An exposed β-strand poses an awkward chemical problem: its backbone offers hydrogen bonds to almost any strand that lines up with it, so a partner must get its specificity from side chains. The target here, a bacterial polymer-forming cytoskeletal protein, presents strands rich in hydrophobic residues, flanked by charged loops.

The target sequence is: MVKNNESKMIEEKDVDTVLAEDIDFSGTMKFKNSLMIKGKFDGKIDAEGHLILGPNSEVKATIRAGIVTNYGKIIGNVEAIKKLELLKGAELNGDIKTPDLIIESGCIFNGNCTMTSPQSQPSYHSNKNESDMQGFNKGK

The starting design, a 67-residue minibinder, is: MVIVELKDGIVYIEALDKNGDETHIMELEADDFEAVLIGDRVFVYLDNNGKPGRIEIKNVDKLRIIQ

Co-folded model of the target and the binder:
Amino acid sequence: MVKNNESKMIEEKDVDTVLAEDIDFSGTMKFKNSLMIKGKFDGKIDAEGHLILGPNSEVKATIRAGIVTNYGKIIGNVEAIKKLELLKGAELNGDIKTPDLIIESGCIFNGNCTMTSPQSQPSYHSNKNESDMQGFNKGK
Amino acid sequence: MVIVELKDGIVYIEALDKNGDETHIMELEADDFEAVLIGDRVFVYLDNNGKPGRIEIKNVDKLRIIQ
């Protein structure tokens, strides 16, 4: 039988710091590299790097990170500067701000999403090819 | 290098790369801890109300425990 590969899971061997499934702690975390949470965490995460949440994780936090890859459950607001991924049945309850959002089939998101862009100006008249106003045949 | 300290119910974990630059800081509520360096990995075992919790930090060549 050929199995379906709908997504590949990030392995803990590929991350710099791993908080195991048995944790249930409160506090703050700041990091620049990669960190995986496999257990329960309540508090604040302010990172520049890659935050990975394991399939059995439960995180109640205000999260700011470069990239967030969620396989577990988040309650709170997430700002992912580069990308947010909800994968493999993940849940998120709260608000999202990110320029790049991936939600795999079967995931649950409840809340508001604001799609950010570093710059999105004047794309509607970027060139002369539009001559844009051609739809107006008001003579004069 | 990883530095671990317990003060006033908070375990502070600070990691520095080979150049002495800070890579991450964690401040976690915990009652106690035990930390060991095995190979190039630091394992920090936190105790929170009798429940153990494990943190693994990779690519570390030194561990320092304060108090």

All structures and effects on binding described here are computed predictions, not laboratory measurements.

The binder pairs its third strand with the target's Ser26 to Lys32 stretch, and its sixth with target Asp16 to Ala20. Mutations always refer to the binder, and each variant is built on and compared with the incumbent, the best design so far.

The first variant combines R54E and K58S, and the predicted effect is strongly unfavorable for binding. Both sixth-strand positions keep their backbone pairing. However, position 54 loses its packing on target Ala20 and its hydrogen bond to target Asp22, while serine loses lysine's bonds to the target backbone at Glu12, Lys13 and Val15. Either mutation could be responsible.

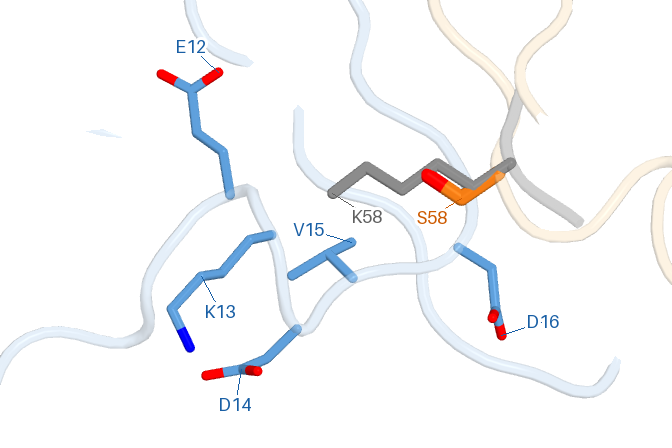
K58S beside target Glu12 to Asp16, with the old side chain gray, the new one orange and the target's residues blue. Throughout, dashed lines are the polar contacts of just the one model drawn; the text follows the consensus of the predictions, so the two can differ.

Bearing the E56K substitution, the binder is predicted to bind far less strongly. Binder Glu56 pairs with target Val18 and lies near target Glu12, so reversing its charge might have relieved a repulsion. Instead, the complex can no longer be modelled reliably, and the original contacts do not explain why.

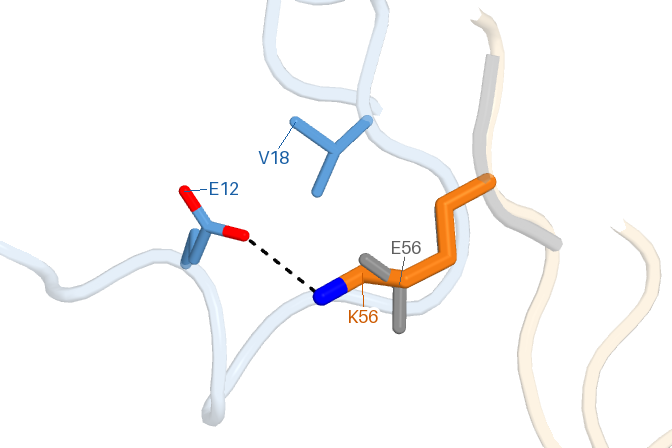
E56K with target Glu12 and Val18.

With I55Q, the modelled association deteriorates sharply. Binder Ile55 rests against target Leu19, whereas the glutamine variant finds no dependable placement. A polar amide is probably a poor match for this hydrophobic surface.

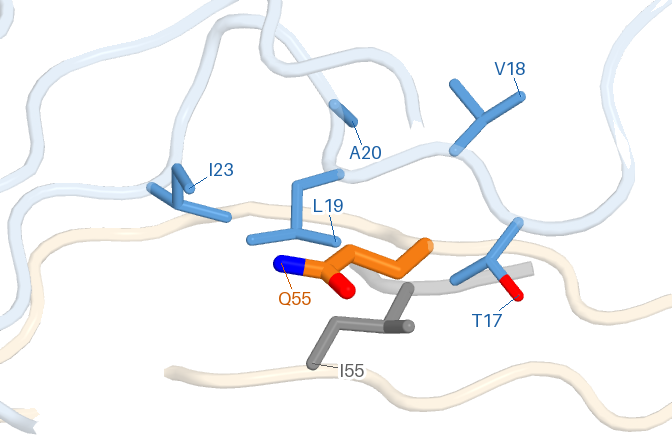
I55Q laid onto the incumbent's pose, near target Thr17 to Ala20 and Ile23.

Predicted binding after K58E is much weaker. Binder Lys58 donates hydrogen bonds to the target's loop backbone and lies against target Asp16; with glutamate, the binding mode becomes uncertain. A carboxylate cannot donate those bonds and may also be repelled by the loop's acidic residues.

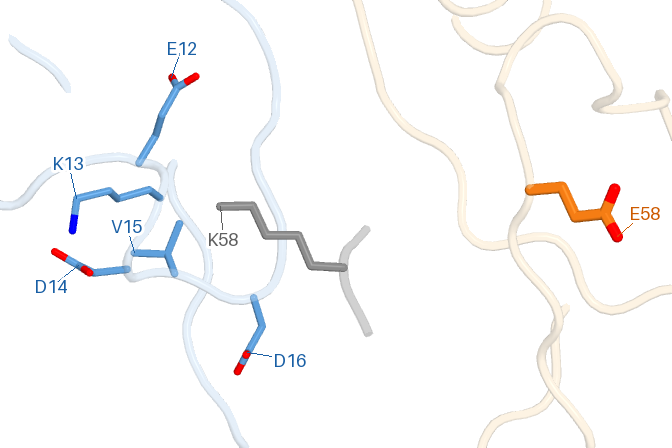
K58E superimposed on the incumbent's pose, beside target Glu12 to Asp16.

Put simply, I25Y with N48L is expected to make the binder stick less tightly. Binder Tyr25 keeps the backbone bond to target Lys30, but position 48 loses its glancing contact with target Asp24, and binder Arg54 its bond to target Asp22. This variant alone cannot apportion the cost.

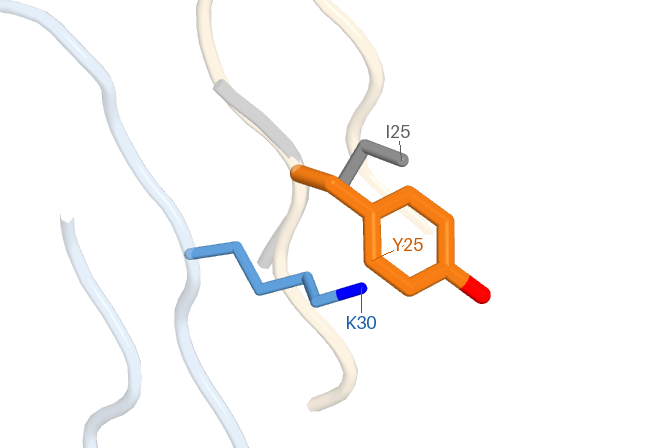
I25Y next to target Lys30.

Where E27D and I55L are made, computed affinity falls steeply. Binder Asp27 still pairs with target Thr28, and binder Leu55 still meets target Leu19. Yet binder Arg54 and Lys58 lose hydrogen bonds to target Asp22 and Val15, respectively. Leucine's different branching may shift the sixth strand, although E27D could also contribute.

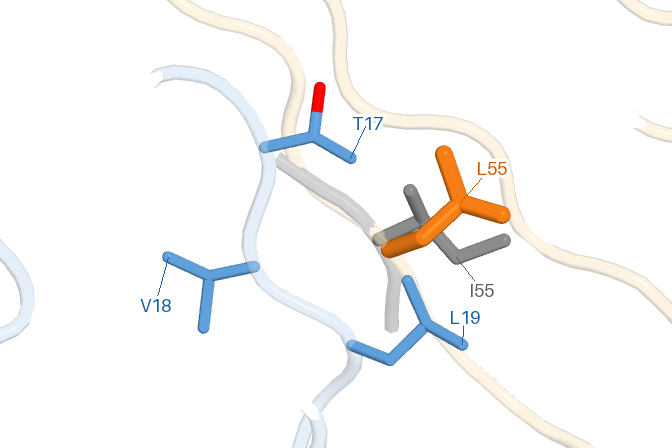
I55L with target Thr17, Val18 and Leu19.

For I55F together with K58E, the predicted effect is strongly unfavorable. No trustworthy arrangement emerges, so the phenyl ring's fit against target Leu19 cannot be judged. K58E was already very damaging alone, and phenylalanine does not rescue it.

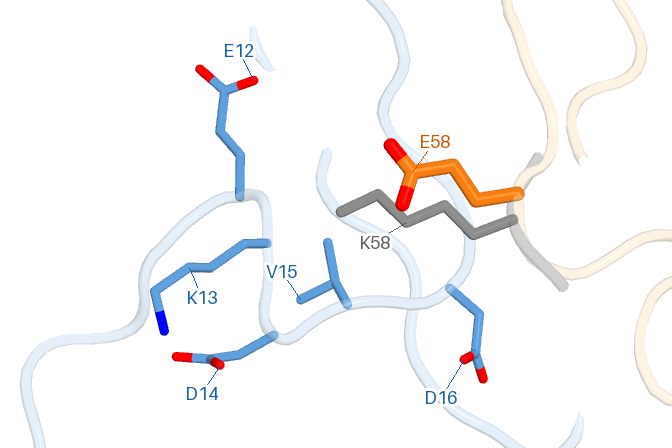
K58E with the target loop from Glu12 to Asp16.

Carrying I25Y alone, the binder is predicted to bind far more strongly, and this variant becomes the incumbent. Position 25 makes the same backbone bond to target Lys30 as before, so the contacts leave the gain unexplained. Tyrosine suits exposed strands, but that is only a possible reason. The earlier loss with the pair now points to N48L, at least alongside this tyrosine.

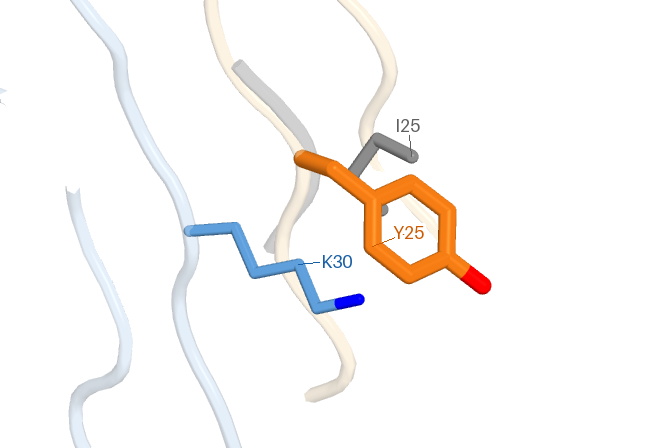
I25Y and target Lys30.

With G53L and I55M, association seems to deteriorate badly in the prediction. Binder Leu53 packs against target Ile23 and Phe25, which glycine only grazed. Meanwhile, binder Met55 retains target Leu19 but loses the contact with target Phe25 that isoleucine makes in the incumbent, and binder Arg54 loses its bond to target Asp22. The added bulk may displace existing packing.

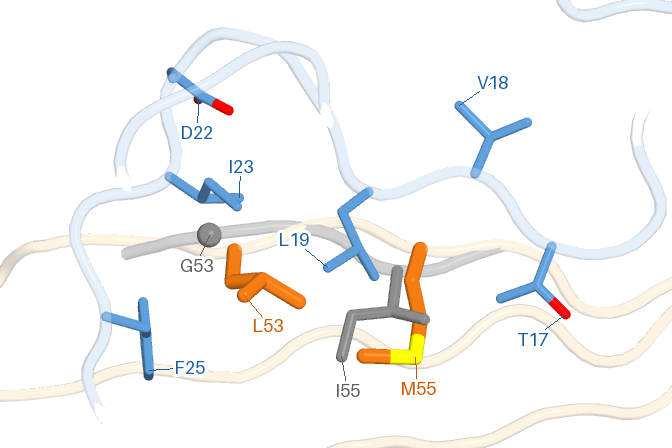
I55M and G53L among target residues including Leu19, Ile23 and Phe25.

Modelled binding after P52V and Q67N is stronger, and both are carried forward. Binder Val52 only brushes target Asp22, as proline did, and position 67 has no lasting target contact with either residue. Replacing proline restores a backbone NH and might regularize the sixth strand, but neither mutation is tested alone.

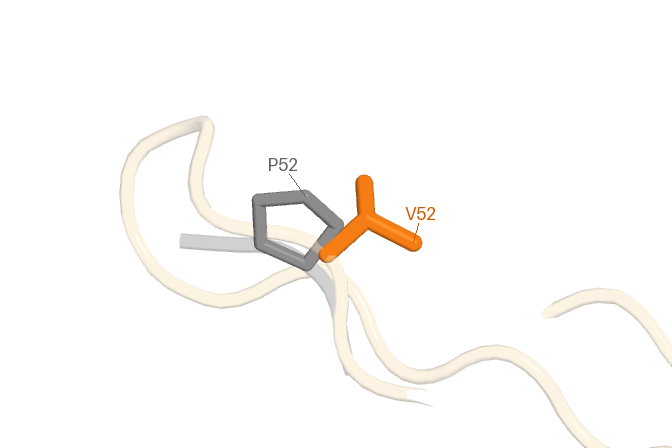
P52V, with no target residue close enough to be drawn.

H24W makes the binder stick much less tightly in the model. Tryptophan preserves histidine's packing against target Thr17 and Phe31 but loses the hydrogen bond to that threonine, and binder Lys58 no longer rests on target Asp16. The larger ring may crowd this part of the interface.

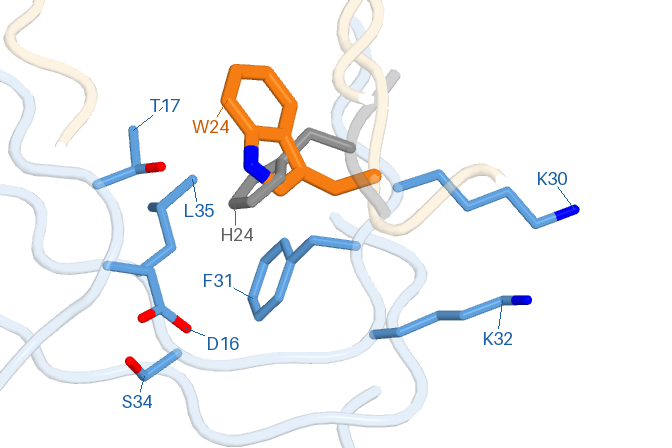
H24W among target residues including Thr17, Phe31 and Leu35.

Where E22V and R54P are made, predicted affinity slips. Binder position 22, in a loop, remains marginally in touch with target Lys32. Binder Pro54 keeps a backbone bond to target Ala20 but loses the packing there and the bond to target Asp22. The salt bridge from binder Lys51 to target Asp24 also disappears, and new packing by binder Val52 apparently fails to compensate.

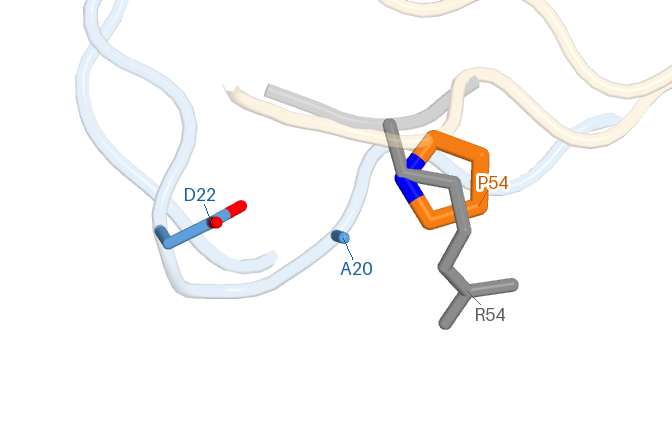
R54P with target Ala20 and Asp22.

The computed effect of K58I is strongly unfavorable for binding. Isoleucine keeps the backbone pairing with target Asp16 and packs against it and target Val15, but lysine's hydrogen bonds to the loop are gone. Hydrophobic contact seems a poor substitute for an amine among backbone carbonyls.

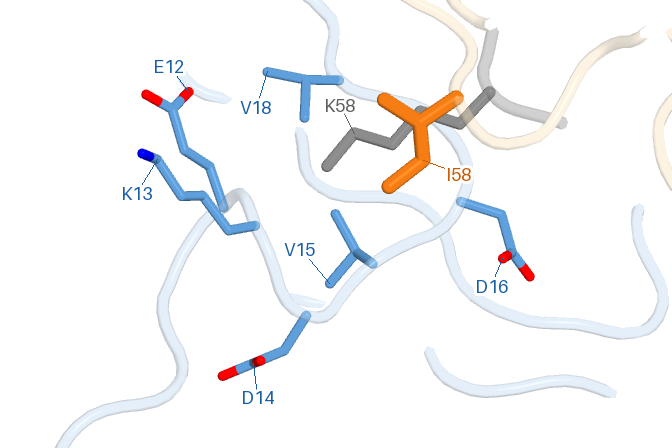
K58I beside target Glu12 to Asp16 and Val18.

Bearing H24L and L46V, the binder is expected to bind more strongly, and this becomes the incumbent. Binder Val46 still packs against target Phe25. Binder Leu24 gives up histidine's hydrogen bond and only skims target Thr17, Lys30, Phe31 and Leu35, while binder Met26 loses its packing on target Met29. These thinner contacts do not explain the gain, but the histidine's bond appears dispensable here.

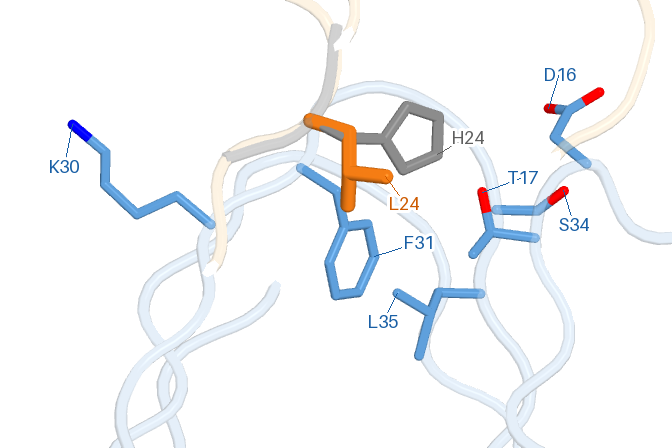
H24L among target residues including Thr17, Lys30, Phe31 and Leu35.

With T23V and L63V, the modelled association seems to hold, and the incumbent stays. Binder position 23 bonds to target Lys32 through its backbone, which the similarly shaped valine does too. Position 63 makes no persistent target contact before or after.

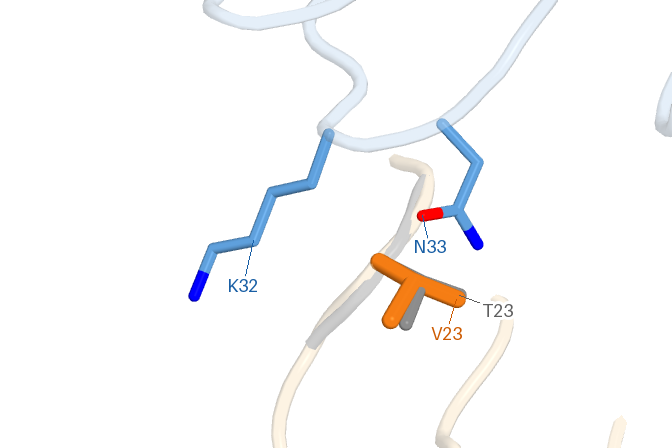
T23V with target Lys32 and Asn33.

Predicted binding after V52I is about the same, so valine is retained. Either side chain merely grazes target Asp22, presumably leaving the extra carbon little to do.

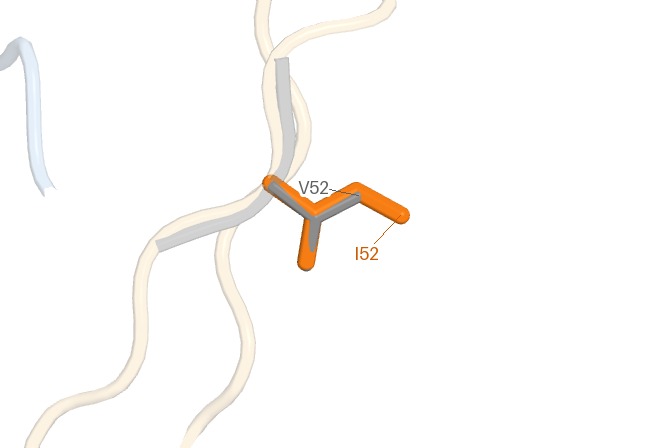
V52I, with no target residue near enough to show.

Together, I57Y and K58I are predicted to make the binder stick less tightly. Binder Tyr57 settles against target Thr17, which isoleucine only brushed in the incumbent, and binder Leu24 gains packing on target Thr17 and Phe31. Position 58 again forfeits its side-chain hydrogen bonds to the loop, which probably outweighs these additions.

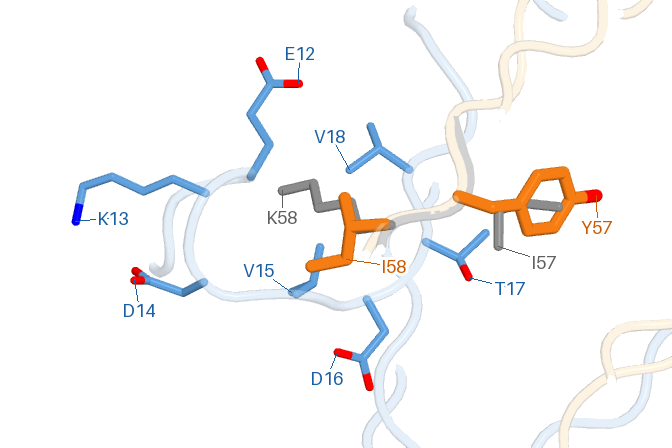
K58I and I57Y alongside target Glu12 to Val18.

The best design of the series carries H24L, I25Y, L46V, P52V and Q67N. It has a confidently modelled interface and ranks far above the start in predicted binding.

Its sequence is: MVIVELKDGIVYIEALDKNGDETLYMELEADDFEAVLIGDRVFVYVDNNGKVGRIEIKNVDKLRIIN

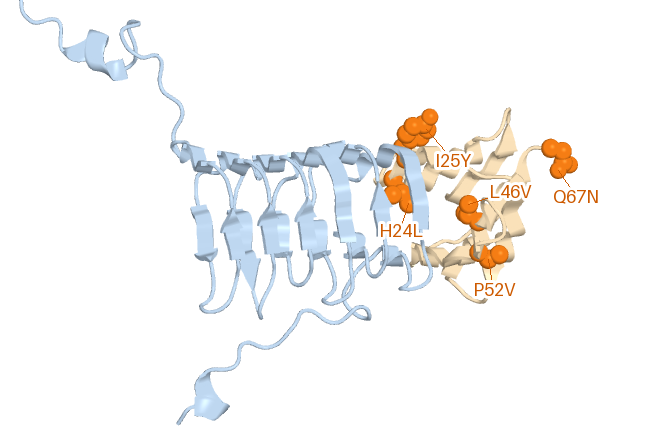
The final complex, with the target pale blue, the binder pale orange and side chains that differ from the start as orange spheres.

The predictions favor a binder that pairs with this target along two strands: binder positions 23, 25, 27 and 29 with target Lys32, Lys30, Thr28 and Ser26, and binder positions 54, 56 and 58 with target Ala20, Val18 and Asp16. Hydrophobic side chains, binder Met26, Leu28, Val46 and Ile55, cover target Leu19 and Phe25, while binder Lys51 bridges to target Asp24.

On the binder, the clearest preferences are for tyrosine at 25, a long, cationic hydrogen-bond donor such as lysine at 58, and isoleucine at 55, although its hydrophobic alternatives appear only in double mutants. Leu24 with Val46, and Val52 with Asn67, are favored as pairs, and Arg54 and Asn48 seem worth keeping. The predictions argue against tryptophan at 24, glutamine at 55, lysine at 56 and an acidic or hydrophobic residue at 58, and against trading the sixth strand's hydrogen bonds for extra packing.